Reading the interface between a nanobody and a DUF4286 protein

The nanobody covers a patch of helix and loop on a DUF4286 family protein from a Chloroflexota bacterium. The surface mixes prolines, a tyrosine and other nonpolar side chains with charged groups and exposed backbone. All the structures here are computer models, and every effect on binding is predicted from them rather than measured.

Target sequence: MADYILLIQMDIPTELENDFNRLYESEHIPNLLQVDGVHSCTRYRLESSSDDGMARYAAIYEVDAPGIHQTDKWQRQADIECDWMTKIRPNTYNRTFTSFRKI

Starting nanobody: EVQLVESGGGLVQAGGSLGLSCSASGLTLSTISSGWYRQAPGKQREFVARIFTIGVTLYADTVKGRFTISRDNAKNTVYLQMNSLKPEDTAVYYCSSFDGRDIEYWGQGTLVTVSS

Folding the sequences together gives this model.
């Protein structure tokens, strides 16, 4: 049903890691799962990489369209005022957004 | 309207020091992260330093021990103190800020020239 994944990678200062992981799960993902065409999100911590610059955290969303994160509906849900938005998101860095089509 | 305005650039001899400022309007720097990037002629823009809301800092390896980023919340200003300057530090320096949305904000840049 979902023909794409959206891979979102980012880093966070070590001092904020516990809150980052907690609020990603308790606030950010639930808000984004309300967007039509966003079916799931699974989060991963980097285990190994051949690229020393790779971000330490990944979120993989199963989605219906490659640009879903650029829609107004996604933006409204991502920008909902909450602790994630005020305490965590401004401190994220090394952010990348990559879409892959299912083959 | 969001504006970031850099100042403090100029000509300095190798081994010297220079302080840069970035004044912000339309953003409250205490609630966001801010940083400095630089671009030398013919090269890509590269990261220099960043300060996070909690006061933690991050530096590029090429400037560690020589450059210091700081923030004055009362003046809504971010600073970059550059010591032990080298000719390789010659670049246009840009202030940037990130409020947690999709867009990183950028200033217009201030030129730093380090002569040998």
């Amino acid at each position: 049903m979902a023909d794409y994944i959206l891979l979102i990678q980012m880093d966070i200062p070590t001092e904020l890691e516990n809150d980052f992981n907690r609020l990603y799960e308790s606030e950010h993902i639930p808000n984004l799962l309300q967007v039509d065409g966003v079916h799931s999100c699974t989060r991963y911590r980097l285990e190994s990489s051949s690229d020393d610059g790779m971000a330490r955290y990944a979120a993989i969303y199963e989605v219906d369209a490659p640009g879903i994160h650029q829609t107004d509906k996604w933006q409204r849900q991502a920008d909902i005022e909450c602790d994630w938005m005020t305490k965590i998101r401004p401190n994220t860095y090394n952010r990348t957004f990559t879409s892959f089509r299912k083959i | 309207e969001v504006q970031l305005v850099e100042s403090g650039g100029g000509l300095v001899q190798a081994g010297g020091s220079l302080g840069l400022s970035c004044s912000a309007s339309g953003l409250t720097l205490s609630t966001i992260s801010s940083g400095w990037y630089r671009q030398a002629p013919g090269k890509q823009r590269e990261f220099v330093a960043r300060i996070f809301t909690i006061g933690v800092t991050l530096y590029a390896d090429t400037v560690k021990g020589r450059f210091t980023i700081s923030r004055d919340n009362a003046k809504n200003t971010v600073y970059l103190q550059m010591n032990s300057l080298k000719p390789e530090d010659t670049a246009v320096y840009y202030c940037s800020s990130f409020d947690g949305r999709d867009i990183e904000y950028w200033g217009q840049g201030t030129l730093v020239t380090v002569s040998s």

Numbering runs sequentially along each chain, without an antibody numbering scheme. Each step alters the nanobody and is compared with the working design, the best so far.

The first step puts alanine in place of Ser33, proline in place of Leu58 and leucine in place of Gly100. These residues respectively hydrogen-bond to the target's Pro90 backbone, rest against its Tyr93 and make a backbone hydrogen bond to its Arg89. The modelled interface deteriorates sharply. Leu100 adds packing on the target's Met85, Arg89 and Pro90, but Ala33 bonds only through its backbone and Pro58 loses Tyr93. Either loss could outweigh the gain.

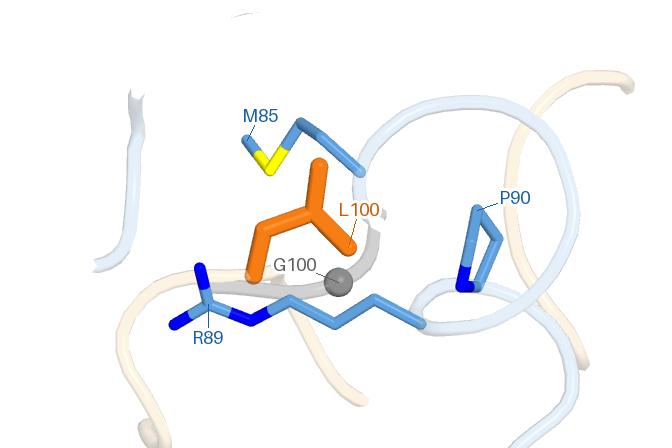
Leucine in place of Gly100, with the old residue gray, the new one orange and the target's Met85, Arg89 and Pro90 blue. Each close-up shows one of several predicted models, with close polar atoms joined by dashes; the description keeps to bonds found in a majority of the models.

Next comes tyrosine in place of Ile54, which lies against the target's Glu15 and Leu16. This is predicted to weaken binding. The tyrosine keeps both neighbors, hydrogen-bonds to Glu15 and reaches the target's Asn91, so the contacts do not explain the loss.

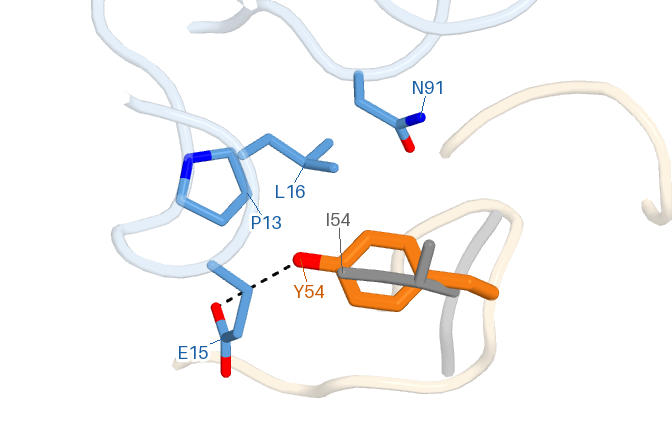
Tyrosine in place of Ile54, with the target's Glu15, Leu16 and Asn91.

Arg101, in CDR3, leans on the target's Asp79 and Met85. With glutamate in its place, the modelled interface deteriorates. Glu101 only grazes the target's Arg95, and the nanobody's Glu104 loses its salt bridge to that arginine. A negative charge is probably unwelcome beside Asp79.

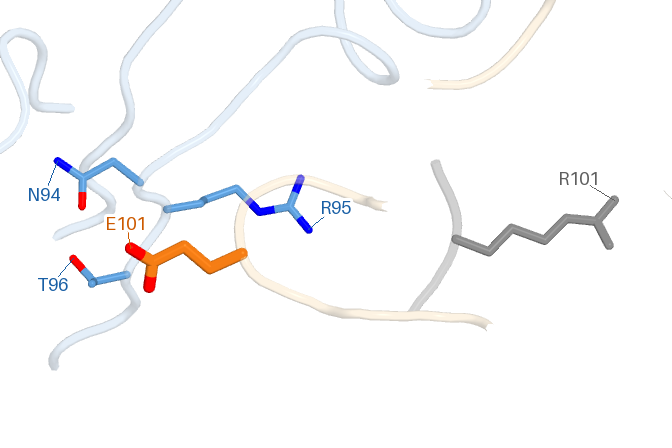
Glutamate in place of Arg101 near the target's Asn94, Arg95 and Thr96, with the earlier nanobody overlaid on the new pose.

The following step combines threonine in place of Ser33 with tyrosines in place of Phe98 and Arg101. The serine bonds to the target's Pro90, the phenylalanine covers Pro90 and Arg95, and the arginine meets Asp79 and Met85. Weaker binding is predicted. Thr33 keeps its bond, but Tyr98 trades packing for a hydrogen bond to Arg95, Tyr101 shifts toward the target's Trp74, Gln75 and Ala78, and the Glu104 salt bridge disappears. CDR3 seems to settle less favorably, though no single substitution can be blamed.

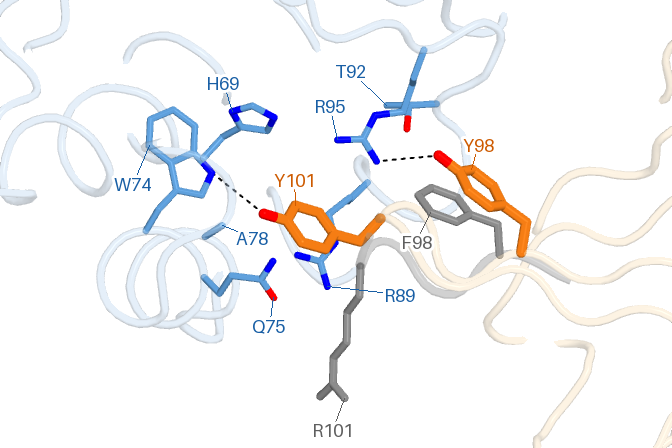
Tyrosines in place of Phe98 and Arg101, with target residues including Trp74, Gln75, Arg89 and Arg95.

In CDR2, isoleucine goes in place of Phe52, whose ring sits against the target's Pro13, Asn91 and Tyr93. The substitution is predicted to weaken binding greatly. No reliable bound arrangement emerges, suggesting that a smaller, branched side chain cannot bridge these residues as a flat ring does.

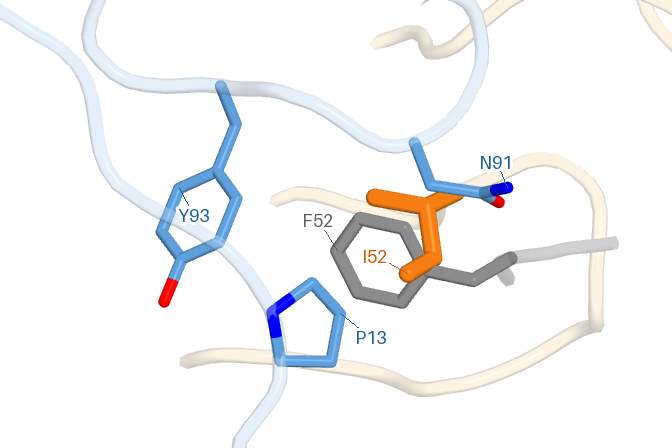
Isoleucine in place of Phe52, with the target's Pro13, Asn91 and Tyr93.

Glycine in place of Ser33 removes the side chain that hydrogen-bonds to the target's Pro90 backbone. The modelled interface deteriorates badly. A bond between the backbones forms instead, while contacts with the target's Arg95 rearrange. As with alanine, the missing hydroxyl is a likely cause, since it may fix the nanobody's position against Pro90.

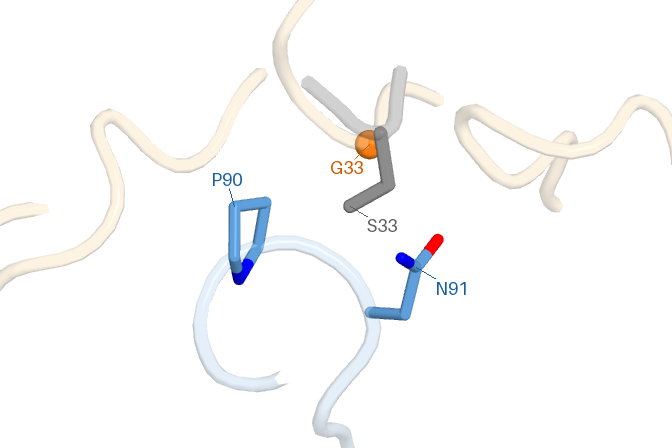
Glycine in place of Ser33, with the target's Pro90 and Asn91.

Another step brings arginine in place of Phe52, histidine in place of Thr53 and serine in place of Gly100. The originals cover the target's Pro13, Asn91 and Tyr93, hydrogen-bond to Asn91, and bond to Arg89, respectively. Predicted binding is much weaker, and the complex cannot be modelled with confidence. Losing the ring at 52 may be enough, given the isoleucine result, but the other substitutions could contribute.

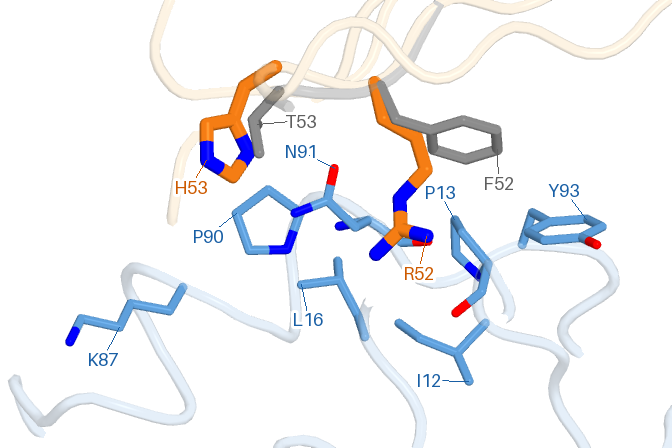
Arginine and histidine in place of Phe52 and Thr53, overlaid on the earlier pose near the target's Pro13, Asn91 and Tyr93.

Val56 rests on the target's Glu15, and asparagine in its place is predicted to weaken binding. The amide keeps that contact and adds a hydrogen bond to the glutamate. Such a bond may not repay the cost of pulling water away from both groups.

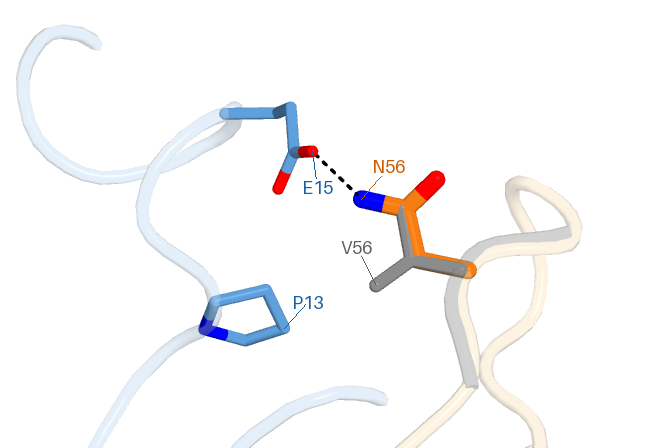
Asparagine in place of Val56, with the target's Pro13 and Glu15.

Now lysine goes in place of Val56, glutamine in place of Gly100 and tyrosine in place of Arg101, changing the residues that meet the target's Glu15, Arg89, and Asp79 and Met85. The modelled interface deteriorates severely. Lysine might seem a natural partner for Glu15, but there is no dependable structure from which to read a cause.

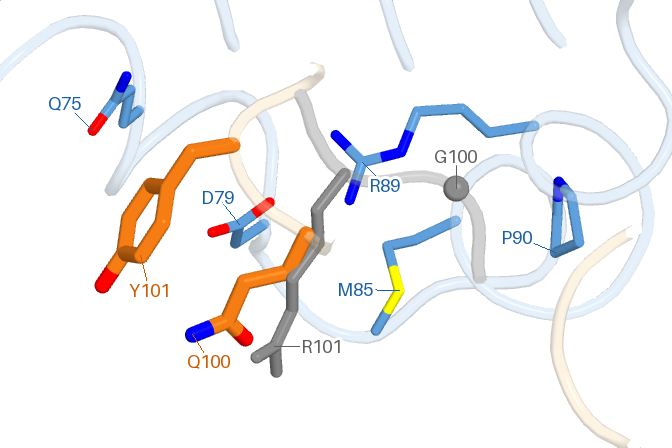
Glutamine and tyrosine in place of Gly100 and Arg101, with the target's Asp79, Met85, Arg89 and Pro90.

Glutamine in place of Leu58 changes a side chain that lies against the target's Tyr93. This is predicted to strengthen binding, and the variant becomes the working design. Gln58 keeps the packing and adds a hydrogen bond, while the nanobody's Arg50 also settles against Tyr93. Glutamine probably suits a partner with both a ring and a polar hydroxyl. In this model, the nanobody's Arg101 and Asp102 form salt bridges with the target's Asp79 and Arg89, respectively.

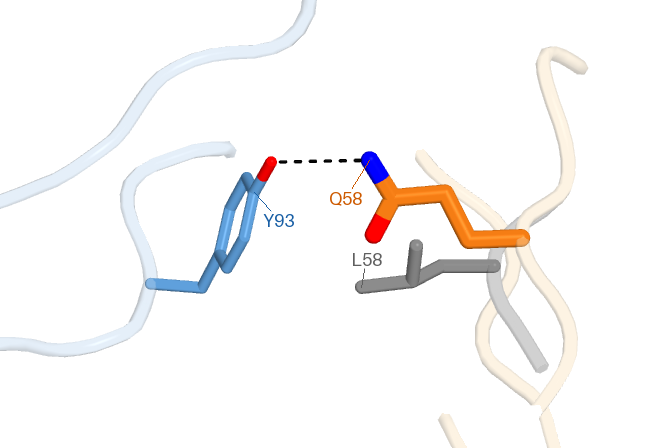
Glutamine in place of Leu58, with the target's Tyr93.

On that background come valine in place of Thr53, isoleucine in place of Val56 and asparagine in place of Asp102. The old residues hydrogen-bond to the target's Asn91, touch its Glu15 and pair with its Arg89. A large loss of binding is predicted. Ile56 still meets Glu15, but Val53 lacks the hydroxyl that bonded to Asn91, and neutral Asn102 gives up the salt bridge. The lost polar contacts are plausible causes, though neither is tested alone.

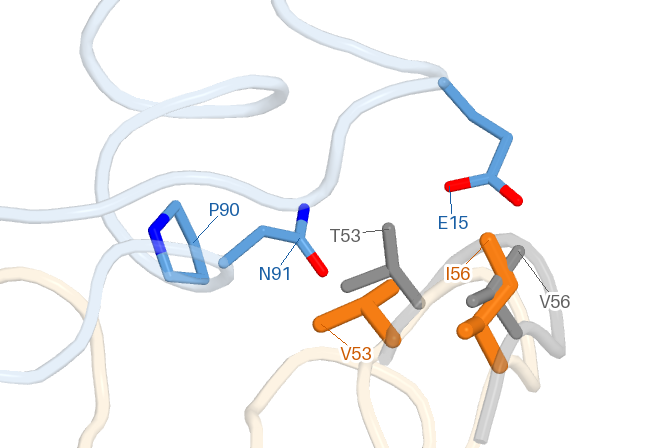
Valine and isoleucine in place of Thr53 and Val56, with the target's Glu15, Pro90 and Asn91.

Tyrosine in place of Arg101 is then tried by itself, replacing the partner of the target's Asp79. Predicted binding is essentially unchanged, and the working design keeps arginine. The ring lies against Asp79 and the target's Met85, so packing apparently makes up for the salt bridge.

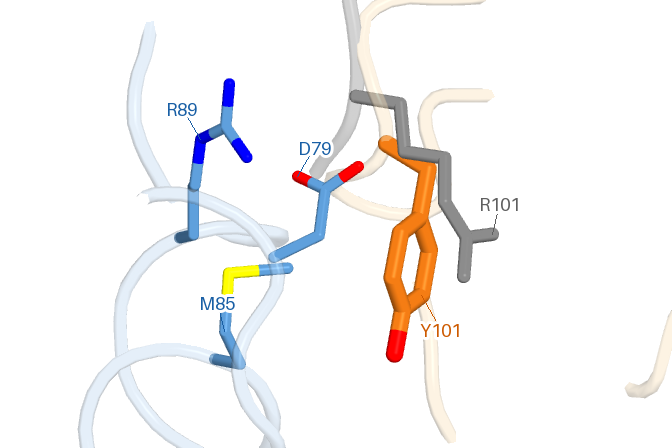
Tyrosine in place of Arg101, with the target's Asp79, Met85 and Arg89.

The same tyrosine in place of Arg101 is next joined by proline in place of Gly100 and glycine in place of Asp102. The arginine pairs with the target's Asp79, and the other two bond to its Arg89. The modelled interface improves, and all three are carried forward. Pro100 nestles against the target's Met85 and Pro90, both it and Tyr101 make backbone hydrogen bonds to Arg89, and Gly102 makes little contact. Since tyrosine alone was neutral, the gain probably needs one or both of its new neighbors. Proline may stiffen the loop while glycine lets it turn.

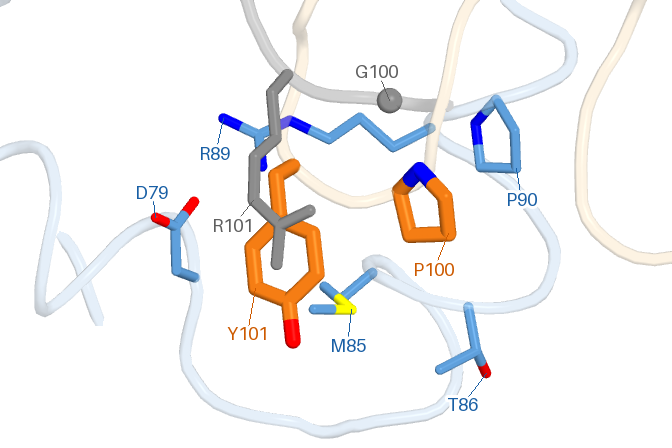
Proline and tyrosine in place of Gly100 and Arg101, with the target's Asp79, Met85, Arg89 and Pro90.

In CDR1, alanine goes in place of Ile32, which only brushes the target's Pro90. The substitution is predicted to strengthen binding and joins the working design. Alanine's contact is just as faint, so the contacts offer no explanation.

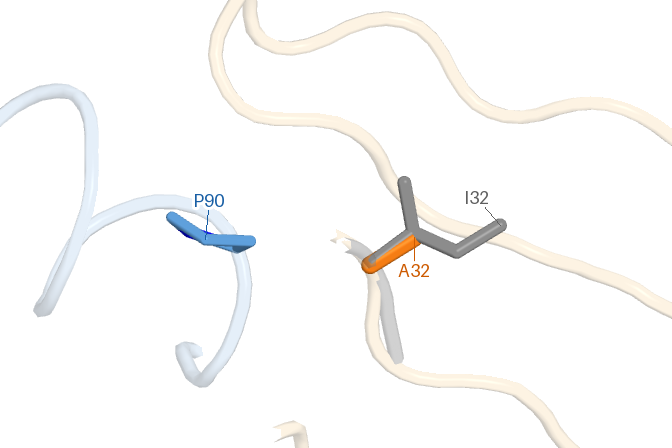
Alanine in place of Ile32, with the target's Pro90.

Gln58 lies against the target's Tyr93 and hydrogen-bonds to it. With valine in its place, the modelled interface deteriorates. Val58 makes no lasting contact, and the nanobody's Arg50 also leaves Tyr93. Like proline earlier, valine is probably too short to reach.

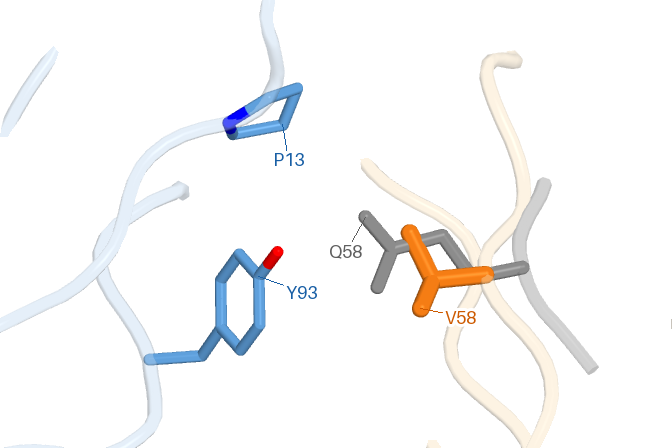
Valine in place of Gln58, with the target's Pro13 and Tyr93.

A further step puts methionine in place of Ala32, asparagine in place of Val56 and isoleucine in place of Asp99. The valine rests on the target's Glu15, while the other two skim its Pro90. Binding is predicted to weaken sharply. Met32 gains nothing, Ile99 loses touch, Asn56 swaps packing for a hydrogen bond, and Tyr101 loses its backbone bond to the target's Arg89. Asparagine was unfavorable alone and probably accounts for part of the loss.

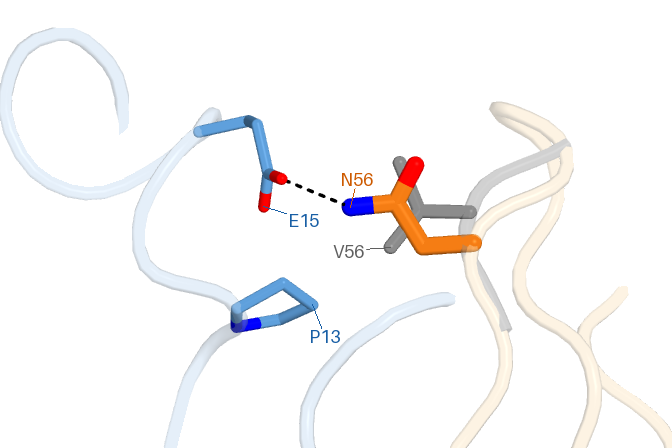
Asparagine in place of Val56, with the target's Pro13 and Glu15.

The best design overall carries Ala32, Gln58, Pro100, Tyr101 and Gly102. Its interface is modelled with confidence, and it is predicted to bind much more strongly than the starting nanobody.

Final nanobody: EVQLVESGGGLVQAGGSLGLSCSASGLTLSTASSGWYRQAPGKQREFVARIFTIGVTQYADTVKGRFTISRDNAKNTVYLQMNSLKPEDTAVYYCSSFDPYGIEYWGQGTLVTVSS

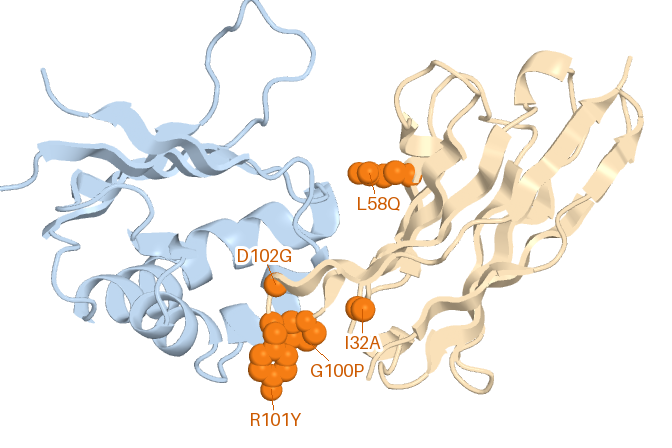
The final complex, with the target pale blue, the nanobody pale orange and the side chains that differ from the start as orange spheres.

The predictions favor a binder centered on the target's stretch from Arg89 to Tyr93. They favor a small hydroxyl side chain at nanobody position 33 for the Pro90 backbone, an aromatic ring at 52 across Pro13, Asn91 and Tyr93, and a long, hydrogen-bonding side chain at 58 for Tyr93. Threonine at 53, bonded to Asn91, appears worth keeping. Beside the target's Glu15 and Leu16, modest nonpolar residues at 54 and 56 fare better than the polar replacements tried, and alanine is preferred to isoleucine at 32.

In CDR3, the models favor proline, tyrosine and glycine together at 100 to 102, covering the target's Met85 and bonding to its Arg89 through the backbone. The nanobody's Phe98 on Pro90 and Glu104 paired with Arg95 complete the interface, though neither is tested alone. The predictions argue against an acid at 101, a short side chain at 58, losing the ring at 52 or the hydroxyl at 33, and assuming that an extra hydrogen bond always helps.